The target is the bacterial mercuric resistance operon regulatory protein.

Target sequence: MGKLSIGELAKKVNVNKETIRYYERKGLIPEPPRNDSGYRQYSEIEVKRIEFIKRTQSLGFSLKEIKDLLMLKVEPQTTCKDIQEIVKLKISDIDHKITDLMLIKKTLNKLAGRCTGQGPASECPILDELEENKPKGGENT

Starting binder: NKALARQLRPAYERLKKDEKDFFMLDDDDDDDDDDDGGGDIFEQRRAFRNFLRFLEILIRIFENQ

In silico complex, binder last:
Amino acid sequence: MGKLSIGELAKKVNVNKETIRYYERKGLIPEPPRNDSGYRQYSEIEVKRIEFIKRTQSLGFSLKEIKDLLMLKVEPQTTCKDIQEIVKLKISDIDHKITDLMLIKKTLNKLAGRCTGQGPASECPILDELEENKPKGGENT
Amino acid sequence: NKALARQLRPAYERLKKDEKDFFMLDDDDDDDDDDDGGGDIFEQRRAFRNFLRFLEILIRIFENQ
């Protein structure tokens, strides 16, 4: 297997070094061994793992869920049906998110309907509502 | 309309929880606004956080009607 520096890994998987360090800090990739000069040595194992993380996250999986999936991948008793059931649960989660986003969209349509689109922005009822209800920084509620 | 705020509040709480899991955040994670040259995960975190603040504003608008 070829050995890769962190910079070479970042280029190969099209992320920056900070993202790779983030994945290490969160335990998504293990800390790699070091060579005789003390530099981290990455391999094709990390390339494939990061590619899996990126692809799976783009489908809507959380990094927490991806960490769990990586653990299941290496268990000898894991079956394809086990992975299928996880995907079905994710589909259900996505359905709930669609419902939530549709509610947000409905609410925005009501807000947008408070204005005819005429007049100066200084007299806009939409801006007045947004200004008077902005959240306060640093407050819990 | 207060009925919408009641419906939106659970959606906000679900999305807020999803952020923590989605990025594996803890209390020590930096929310620095500095541009770090294209850290895609950090850009995604900022965008998500801005969306949560927007949603909080939306909820407060309809609570105060």

All the structures and binding effects described here were predicted by computation, and none was measured in a lab.

## Trial 1: D18W and D21Y

When D18W and D21Y were introduced, the predicted verdict for binding was severe impairment. In the binder's first helix, Asp18 had formed a salt bridge with target Lys97, and Asp21 had held target Lys64 through both charge and backbone hydrogen bonding. The mutant could not be placed reliably on the target. Lost charge pairing or added aromatic bulk could have been responsible.

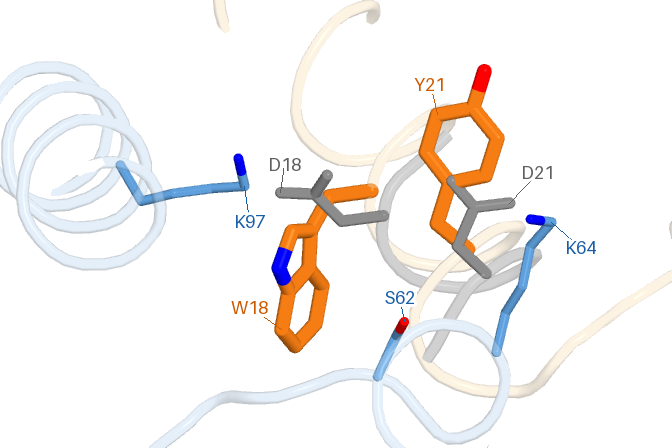
D21Y and D18W near target Ser62, Lys64 and Lys97, with old side chains in gray, new ones in orange and target residues in blue. Only one of the repeated predictions is pictured each time, with dashes for its possible hydrogen bonds; the text counts only contacts that most of the models share.

## Trial 2: F51I

Where F51I was made, the binder's predicted affinity fell sharply. Phe51, in its second helix, had rested against target Ile104, and no dependable binding mode emerged after the swap. Isoleucine is also hydrophobic, so the ring's size or flat shape probably mattered, either at the interface or within the binder's own fold.

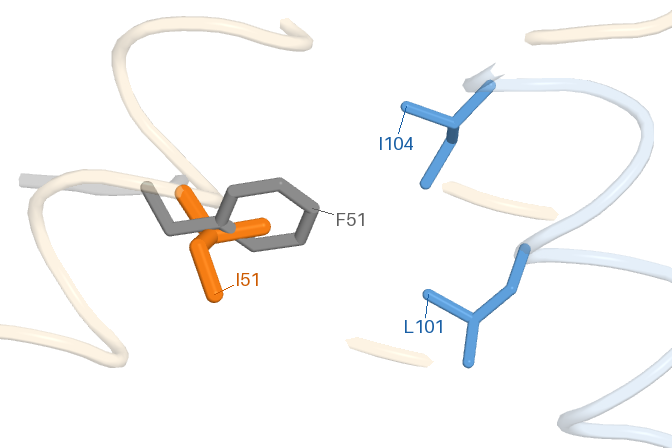
F51I beside target Leu101 and Ile104.

## Trial 3: Q7L and F51I

Honestly, the Q7L/F51I mutant looked like a big step backward in the predictions. Gln7, in the binder's first helix, had lain against target Leu103, a reasonable neighbour for leucine. The complex was again uncertain, however, so Q7L evidently did not rescue F51I.

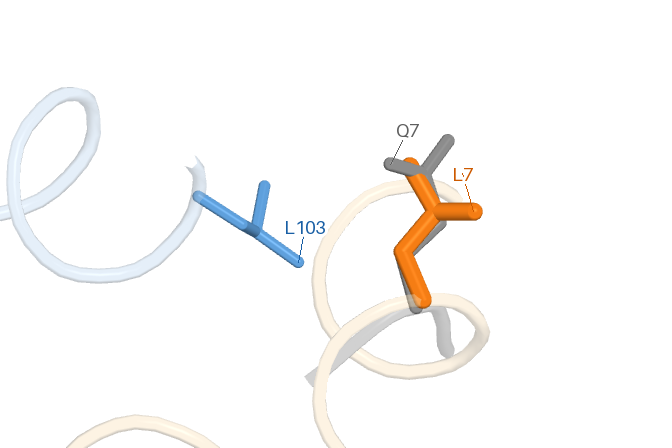
Q7L beside target Leu103.

## Trial 4: Q7F and R60W

Against the baseline, still the starting design, Q7F with R60W was predicted to lose heavily on binding. Binder Gln7 had contacted target Leu103, while Arg60, late in the second helix, had contacted target Asn133. Large rings may have fitted poorly in place of flexible polar side chains, but there was no trustworthy arrangement to inspect.

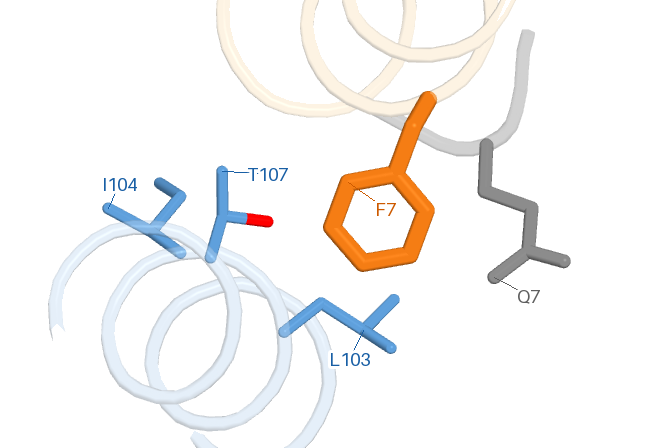
Q7F with target Leu103, Ile104 and Thr107.

## Trial 5: A11N and F23A

For the A11N/F23A variant, computed affinity declined steeply. In the binder's first helix, Ala11 had sat against target Asp100, and the backbone of Phe23 had hydrogen-bonded to target Tyr22. Alanine can make the same backbone bond, so that contact alone did not explain the loss, and the mutant's placement was too uncertain to say more.

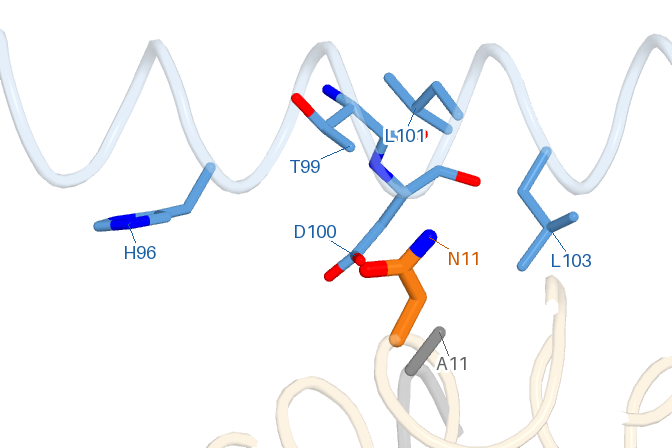
A11N, laid onto the earlier design's pose, with target His96, Thr99, Asp100, Leu101 and Leu103.

## Trial 6: A11M and F54Y

Relative to the baseline, predicted affinity following A11M and F54Y decreased. Methionine added length where binder Ala11 had met target Asp100, and tyrosine added a hydroxyl where second-helix Phe54 had met target Leu108. Crowding or burial of a polar group were plausible costs, though no reliable complex was available to confirm either.

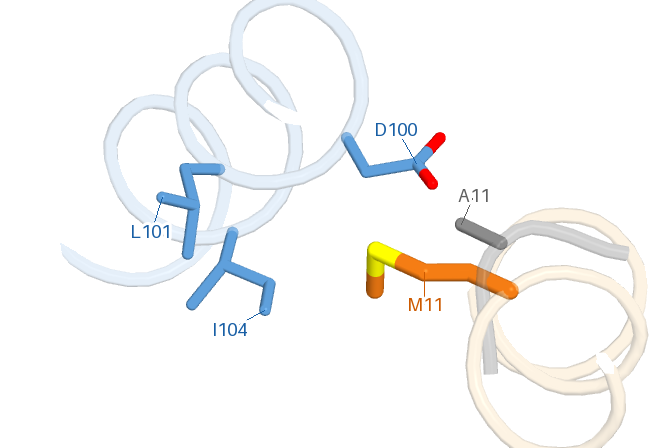
A11M with target Asp100, Leu101 and Ile104.

## Trial 7: Q7I, L25S and E56Q

With Q7I, L25S and E56Q introduced, the computed verdict was impaired binding. Binder Gln7 had leaned on target Leu103, loop residue Leu25 had only grazed target Tyr22 and Lys26, and second-helix Glu56 had lacked a regular partner. The new contacts could not be established. Branched isoleucine may have suited the helix less well, but the mutations were not separated.

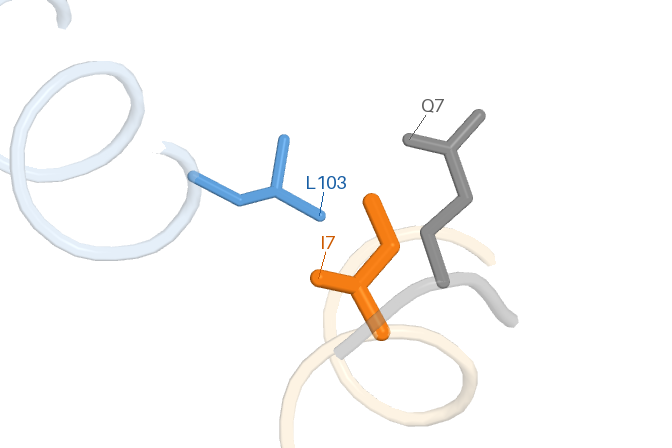
Q7I next to target Leu103.

## Trial 8: Q7E and F22Q

Where Q7E and F22Q were made, predicted affinity was roughly preserved. Binder Glu7 still met target Leu103. Near the end of the first helix, Phe22 had spread across target Gln57, Gly60, Phe61 and Ser62. Of these, Gln22 retained only Ser62, but it kept the backbone hydrogen bond to target Leu63, suggesting that the main chain mattered more than the ring.

Elsewhere, binder Gln44 gained a hydrogen bond to target Gln57, while binder Asp18 lost its salt bridge. Neither mutation was kept.

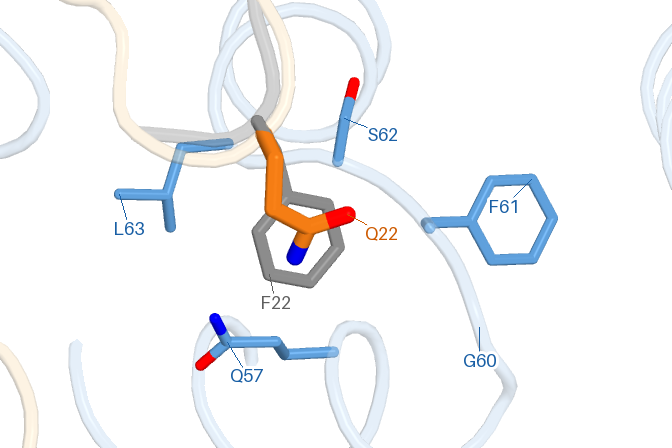
F22Q with target Gln57, Gly60, Phe61, Ser62 and Leu63.

## Trial 9: L4K, M24W and E56Q

Frankly, the L4K/M24W/E56Q mutant looked like a major setback for predicted binding. First-helix Leu4 had touched target Lys110, and Met24 in the binder's loop had nestled among target Lys26, Leu28, Leu63 and Lys64. No convincing complex emerged. Lysine facing lysine could have been repulsive, and tryptophan could have overfilled the space around methionine.

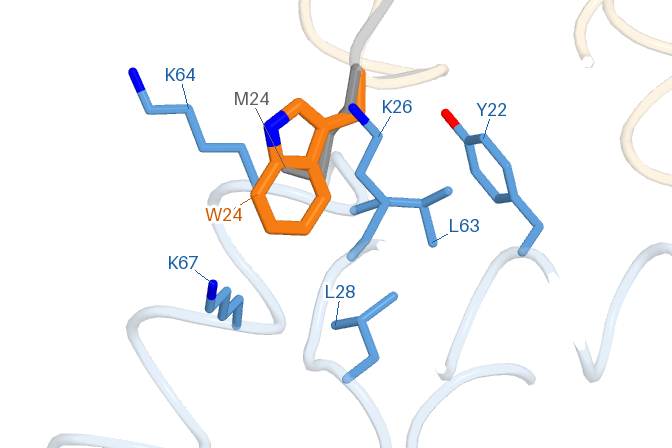
M24W among target Tyr22, Lys26, Leu28, Leu63, Lys64 and Lys67.

## Trial 10: G38K and F48Y

Against the baseline, G38K with F48Y was predicted to win on binding. Gly38 in the binder's loop had only brushed target Asn16, whereas Lys38 made a backbone hydrogen bond to it. Position 48, in the second helix, had no persistent target contact before or after, and binder Arg60 picked up target Lys136.

Replacing flexible glycine may have steadied the loop, although an indirect contribution from Tyr48 could not be excluded. Both mutations entered the baseline.

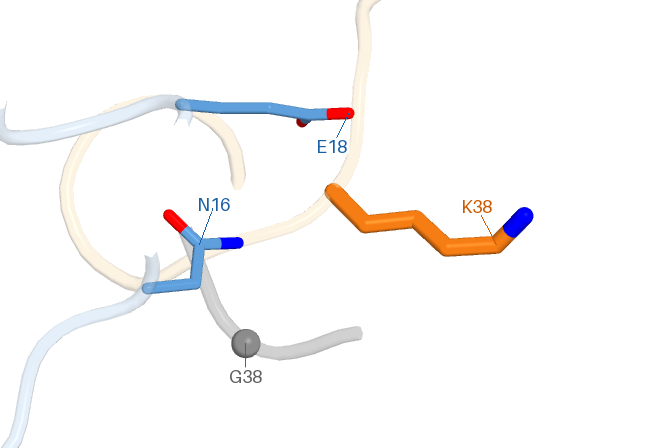
G38K near target Asn16 and Glu18, with the old binder laid onto the new pose.

## Trial 11: F22Q

For the F22Q variant, modelled affinity held about steady. Binder Gln22 gave up target Gln57 and Phe61 but stayed against Ser62 and kept the backbone bond to Leu63. The salt bridge from binder Asp18 to target Lys97 disappeared again. Tested alone, the ring appeared dispensable, and the baseline stayed unchanged.

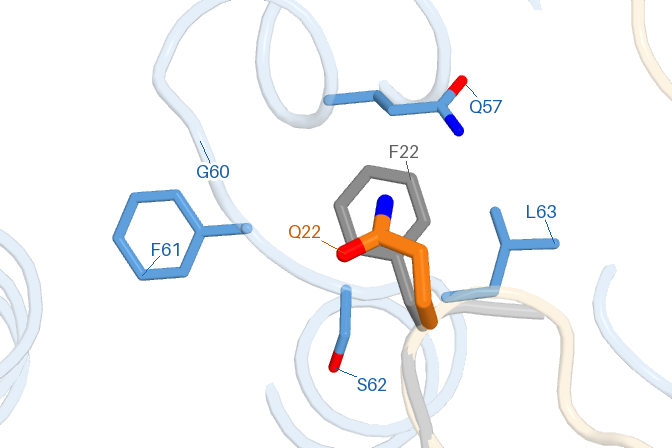
F22Q alongside target Gln57 and the stretch from Gly60 to Leu63.

## Trial 12: A11V, F22Q and M24L

Following A11V, F22Q and M24L, predicted affinity increased over the baseline. Binder Val11 remained against target Asp100, and Gln22 behaved as before. Binder Leu24 kept methionine's contacts with target Lys26, Leu63, Lys64 and Lys67 and also reached Leu28. Binder Phe54 gained target Ile104, while the links from binder Asp18 to target Lys97 and binder Phe42 to target Glu18 dropped out.

Since F22Q alone had been neutral, the gain probably involved valine, leucine or both, as compact hydrophobic groups that could fill space without crowding. All three mutations were carried forward.

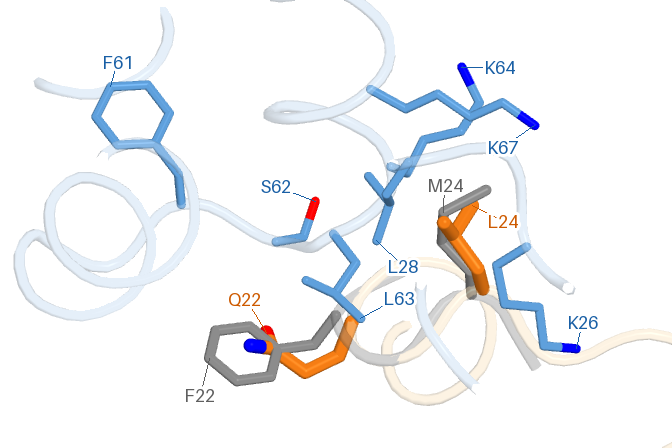
M24L and F22Q with target Lys26, Leu28, Phe61, Ser62, Leu63, Lys64 and Lys67.

## Trial 13: R14M, R60K and F62W

When R14M, R60K and F62W went in, the predicted verdict was much weaker binding. First-helix Arg14 had formed a salt bridge with target Asp100, which neutral Met14 hardly reached. Binder Arg60 had engaged target Lys134 through Lys136, including a hydrogen bond to the Lys134 backbone, but Lys60 found no lasting partner.

Near the end of the second helix, Trp62 kept target Thr107 and Leu111 but lost phenylalanine's contacts with Lys110 and Arg114. Backbone bonds from binder Asp40 and Ile41 to target Thr19 also vanished. Any of these losses could have contributed.

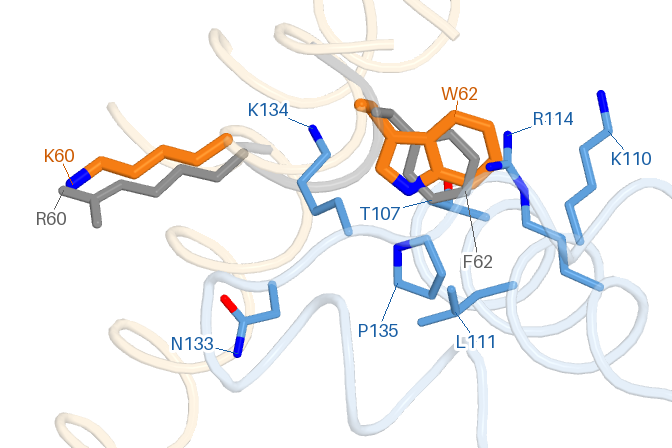
F62W and R60K with target Thr107, Lys110, Leu111, Arg114, Asn133, Lys134 and Pro135.

## Trial 14: L15F

Where L15F was made, the binder's computed affinity climbed. Leu15, in the first helix, had made no consistent target contact, whereas Phe15 lightly touched target Lys97, Asp100, Leu101 and Ile104. Binder Val11 also gained target Ile104, and binder Gln65 hydrogen-bonded to target Arg114, although binder Leu4 lost target Lys106.

The ring's own contacts were slight, so it may have helped partly by settling the helix against this hydrophobic patch. L15F joined the baseline.

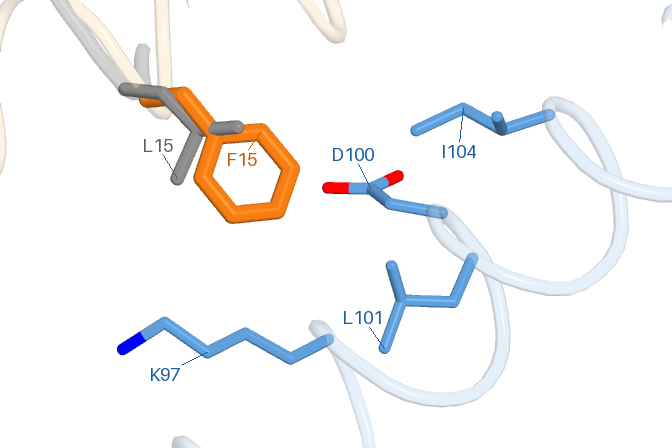
L15F with target Lys97, Asp100, Leu101 and Ile104.

## Trial 15: N1D and D34F

Honestly, the N1D/D34F mutant looked like a wash for predicted binding. At the binder's tip, Asn1 had skimmed target Lys110, and Asp1 turned that into a salt bridge. Loop position 34 stayed unengaged, and binder Arg45 lost target Tyr22. An exposed ion pair competes with water, which may explain why it brought no net gain. Neither mutation was retained.

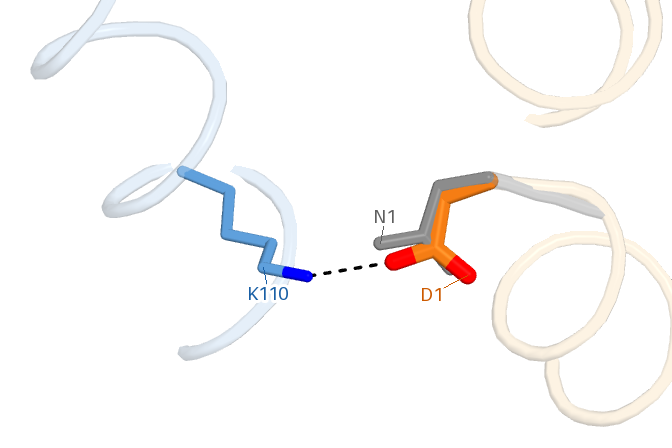
N1D beside target Lys110.

## Trial 16: D34F

Against the baseline, D34F alone was predicted to roughly tie on binding. This time binder Phe34 settled against target Tyr22, which Asp34 had not engaged. However, binder Arg45 lost that same tyrosine and binder Ile61 lost target Leu130. The ring seemed to trade contacts rather than add to them, and it was not kept.

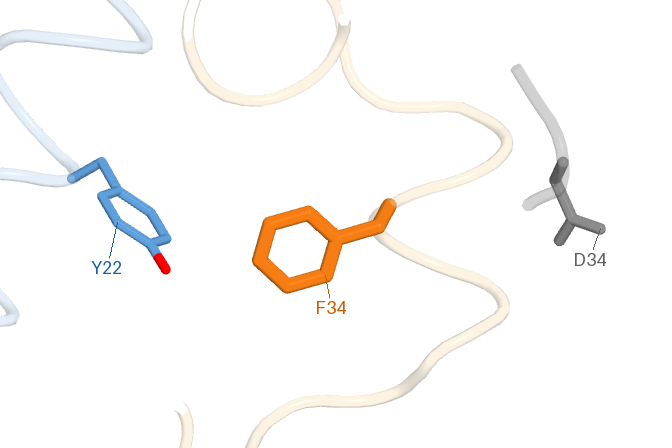
D34F near target Tyr22, with the old binder laid onto the new pose.

## Trial 17: L8W and Q44V

For the L8W/Q44V variant, predicted affinity declined drastically. First-helix Leu8 had fitted against target Leu103, Ile104 and Thr107, and second-helix Gln44 had hydrogen-bonded to target Gln57. The mutant had no credible placement. Tryptophan may have been too large for that patch, while valine lacks a hydrogen-bonding side chain and favors helices less.

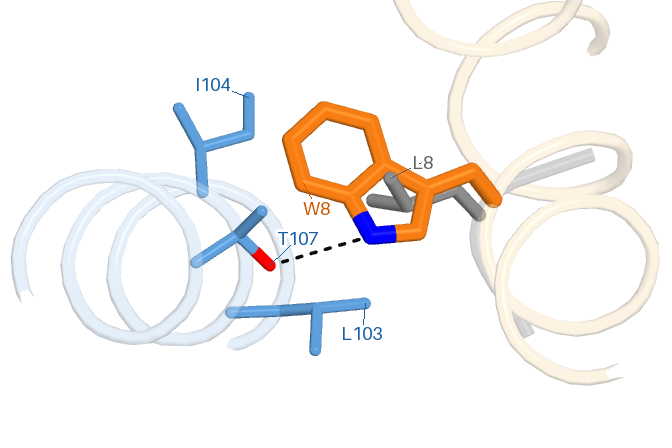
L8W with target Leu103, Ile104 and Thr107.

## Trial 18: D34F, G37Y and R45M

With the baseline as reference, computed affinity following D34F, G37Y and R45M was broadly maintained. At previously unengaged positions in the binder's loop, Phe34 met target Tyr22 and Tyr37 grazed target Glu18. Second-helix Met45 lay against target Tyr22 as arginine had, and binder Ile41 gained target Leu63. The contact at position 45 apparently did not need a charge, but these mutations were not adopted.

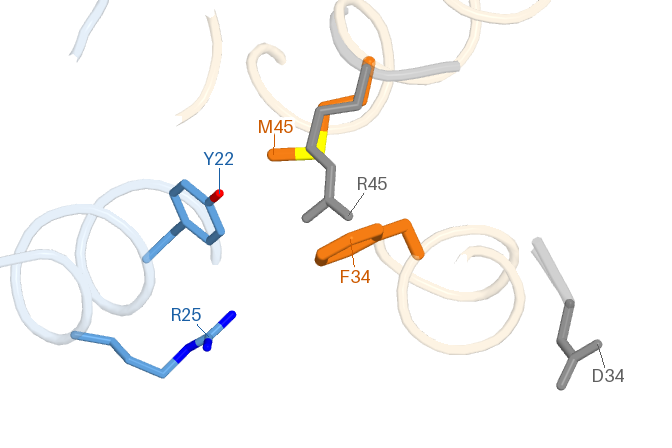
R45M and D34F with target Tyr22 and Arg25.

## The final design and what the target wants

The best design came from trial 14 and carried A11V, L15F, F22Q, M24L, G38K and F48Y. It was predicted to bind far better than the start, with a confidently modelled interface.

Final binder: NKALARQLRPVYERFKKDEKDQFLLDDDDDDDDDDDGKGDIFEQRRAYRNFLRFLEILIRIFENQ

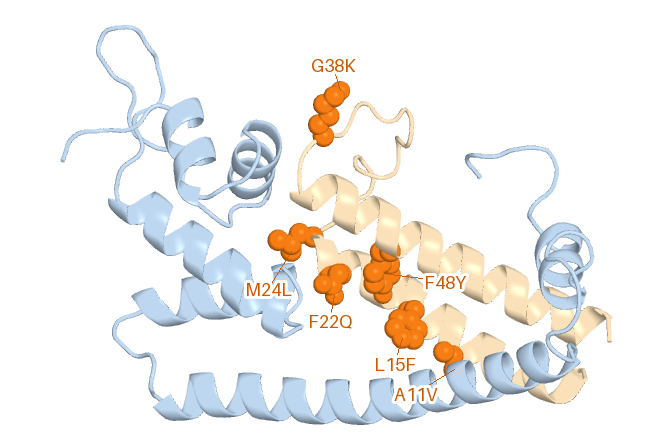
The whole final complex, with the target in pale blue, the binder in pale orange and side chains that differ from the start as orange spheres.

The predictions favored hydrophobic coverage of target Leu103, Ile104, Thr107 and Leu108, supplied by binder Leu8, Val11, Phe54, Leu55, Leu58 and Phe62. Single mutations supported phenylalanine over leucine at binder position 15 and over isoleucine at 51. Neither ring was a firm contact in the final complex, so their roles may have been partly structural.

Around target Leu63 and Lys64, the favored arrangement was backbone hydrogen bonding from binder positions 21 and 22, with a medium-sized hydrophobic residue at 24. Position 22 accepted phenylalanine or glutamine. Binder Ile41, Phe42 and Arg45 covered target Tyr22, and binder Lys38 and Tyr48 were favored as a pair.

Complementary charges accompanied this packing: binder Arg14 faced target Asp100, and binder Asp26 and Asp29 faced the target's Arg25/Lys26 patch. The bridge from binder Asp18 to target Lys97 was present in the final model, but had been lost earlier without an evident penalty.

The predictions argued against shrinking binder Phe51. They also suggested caution about removing the charge at 14 or placing tryptophan at 8, 18, 24, 60 or 62, although those mutations were only tested in combinations. Extra aromatic residues at loop positions 34 and 37, or a salt bridge at the binder's tip, brought no clear predicted benefit.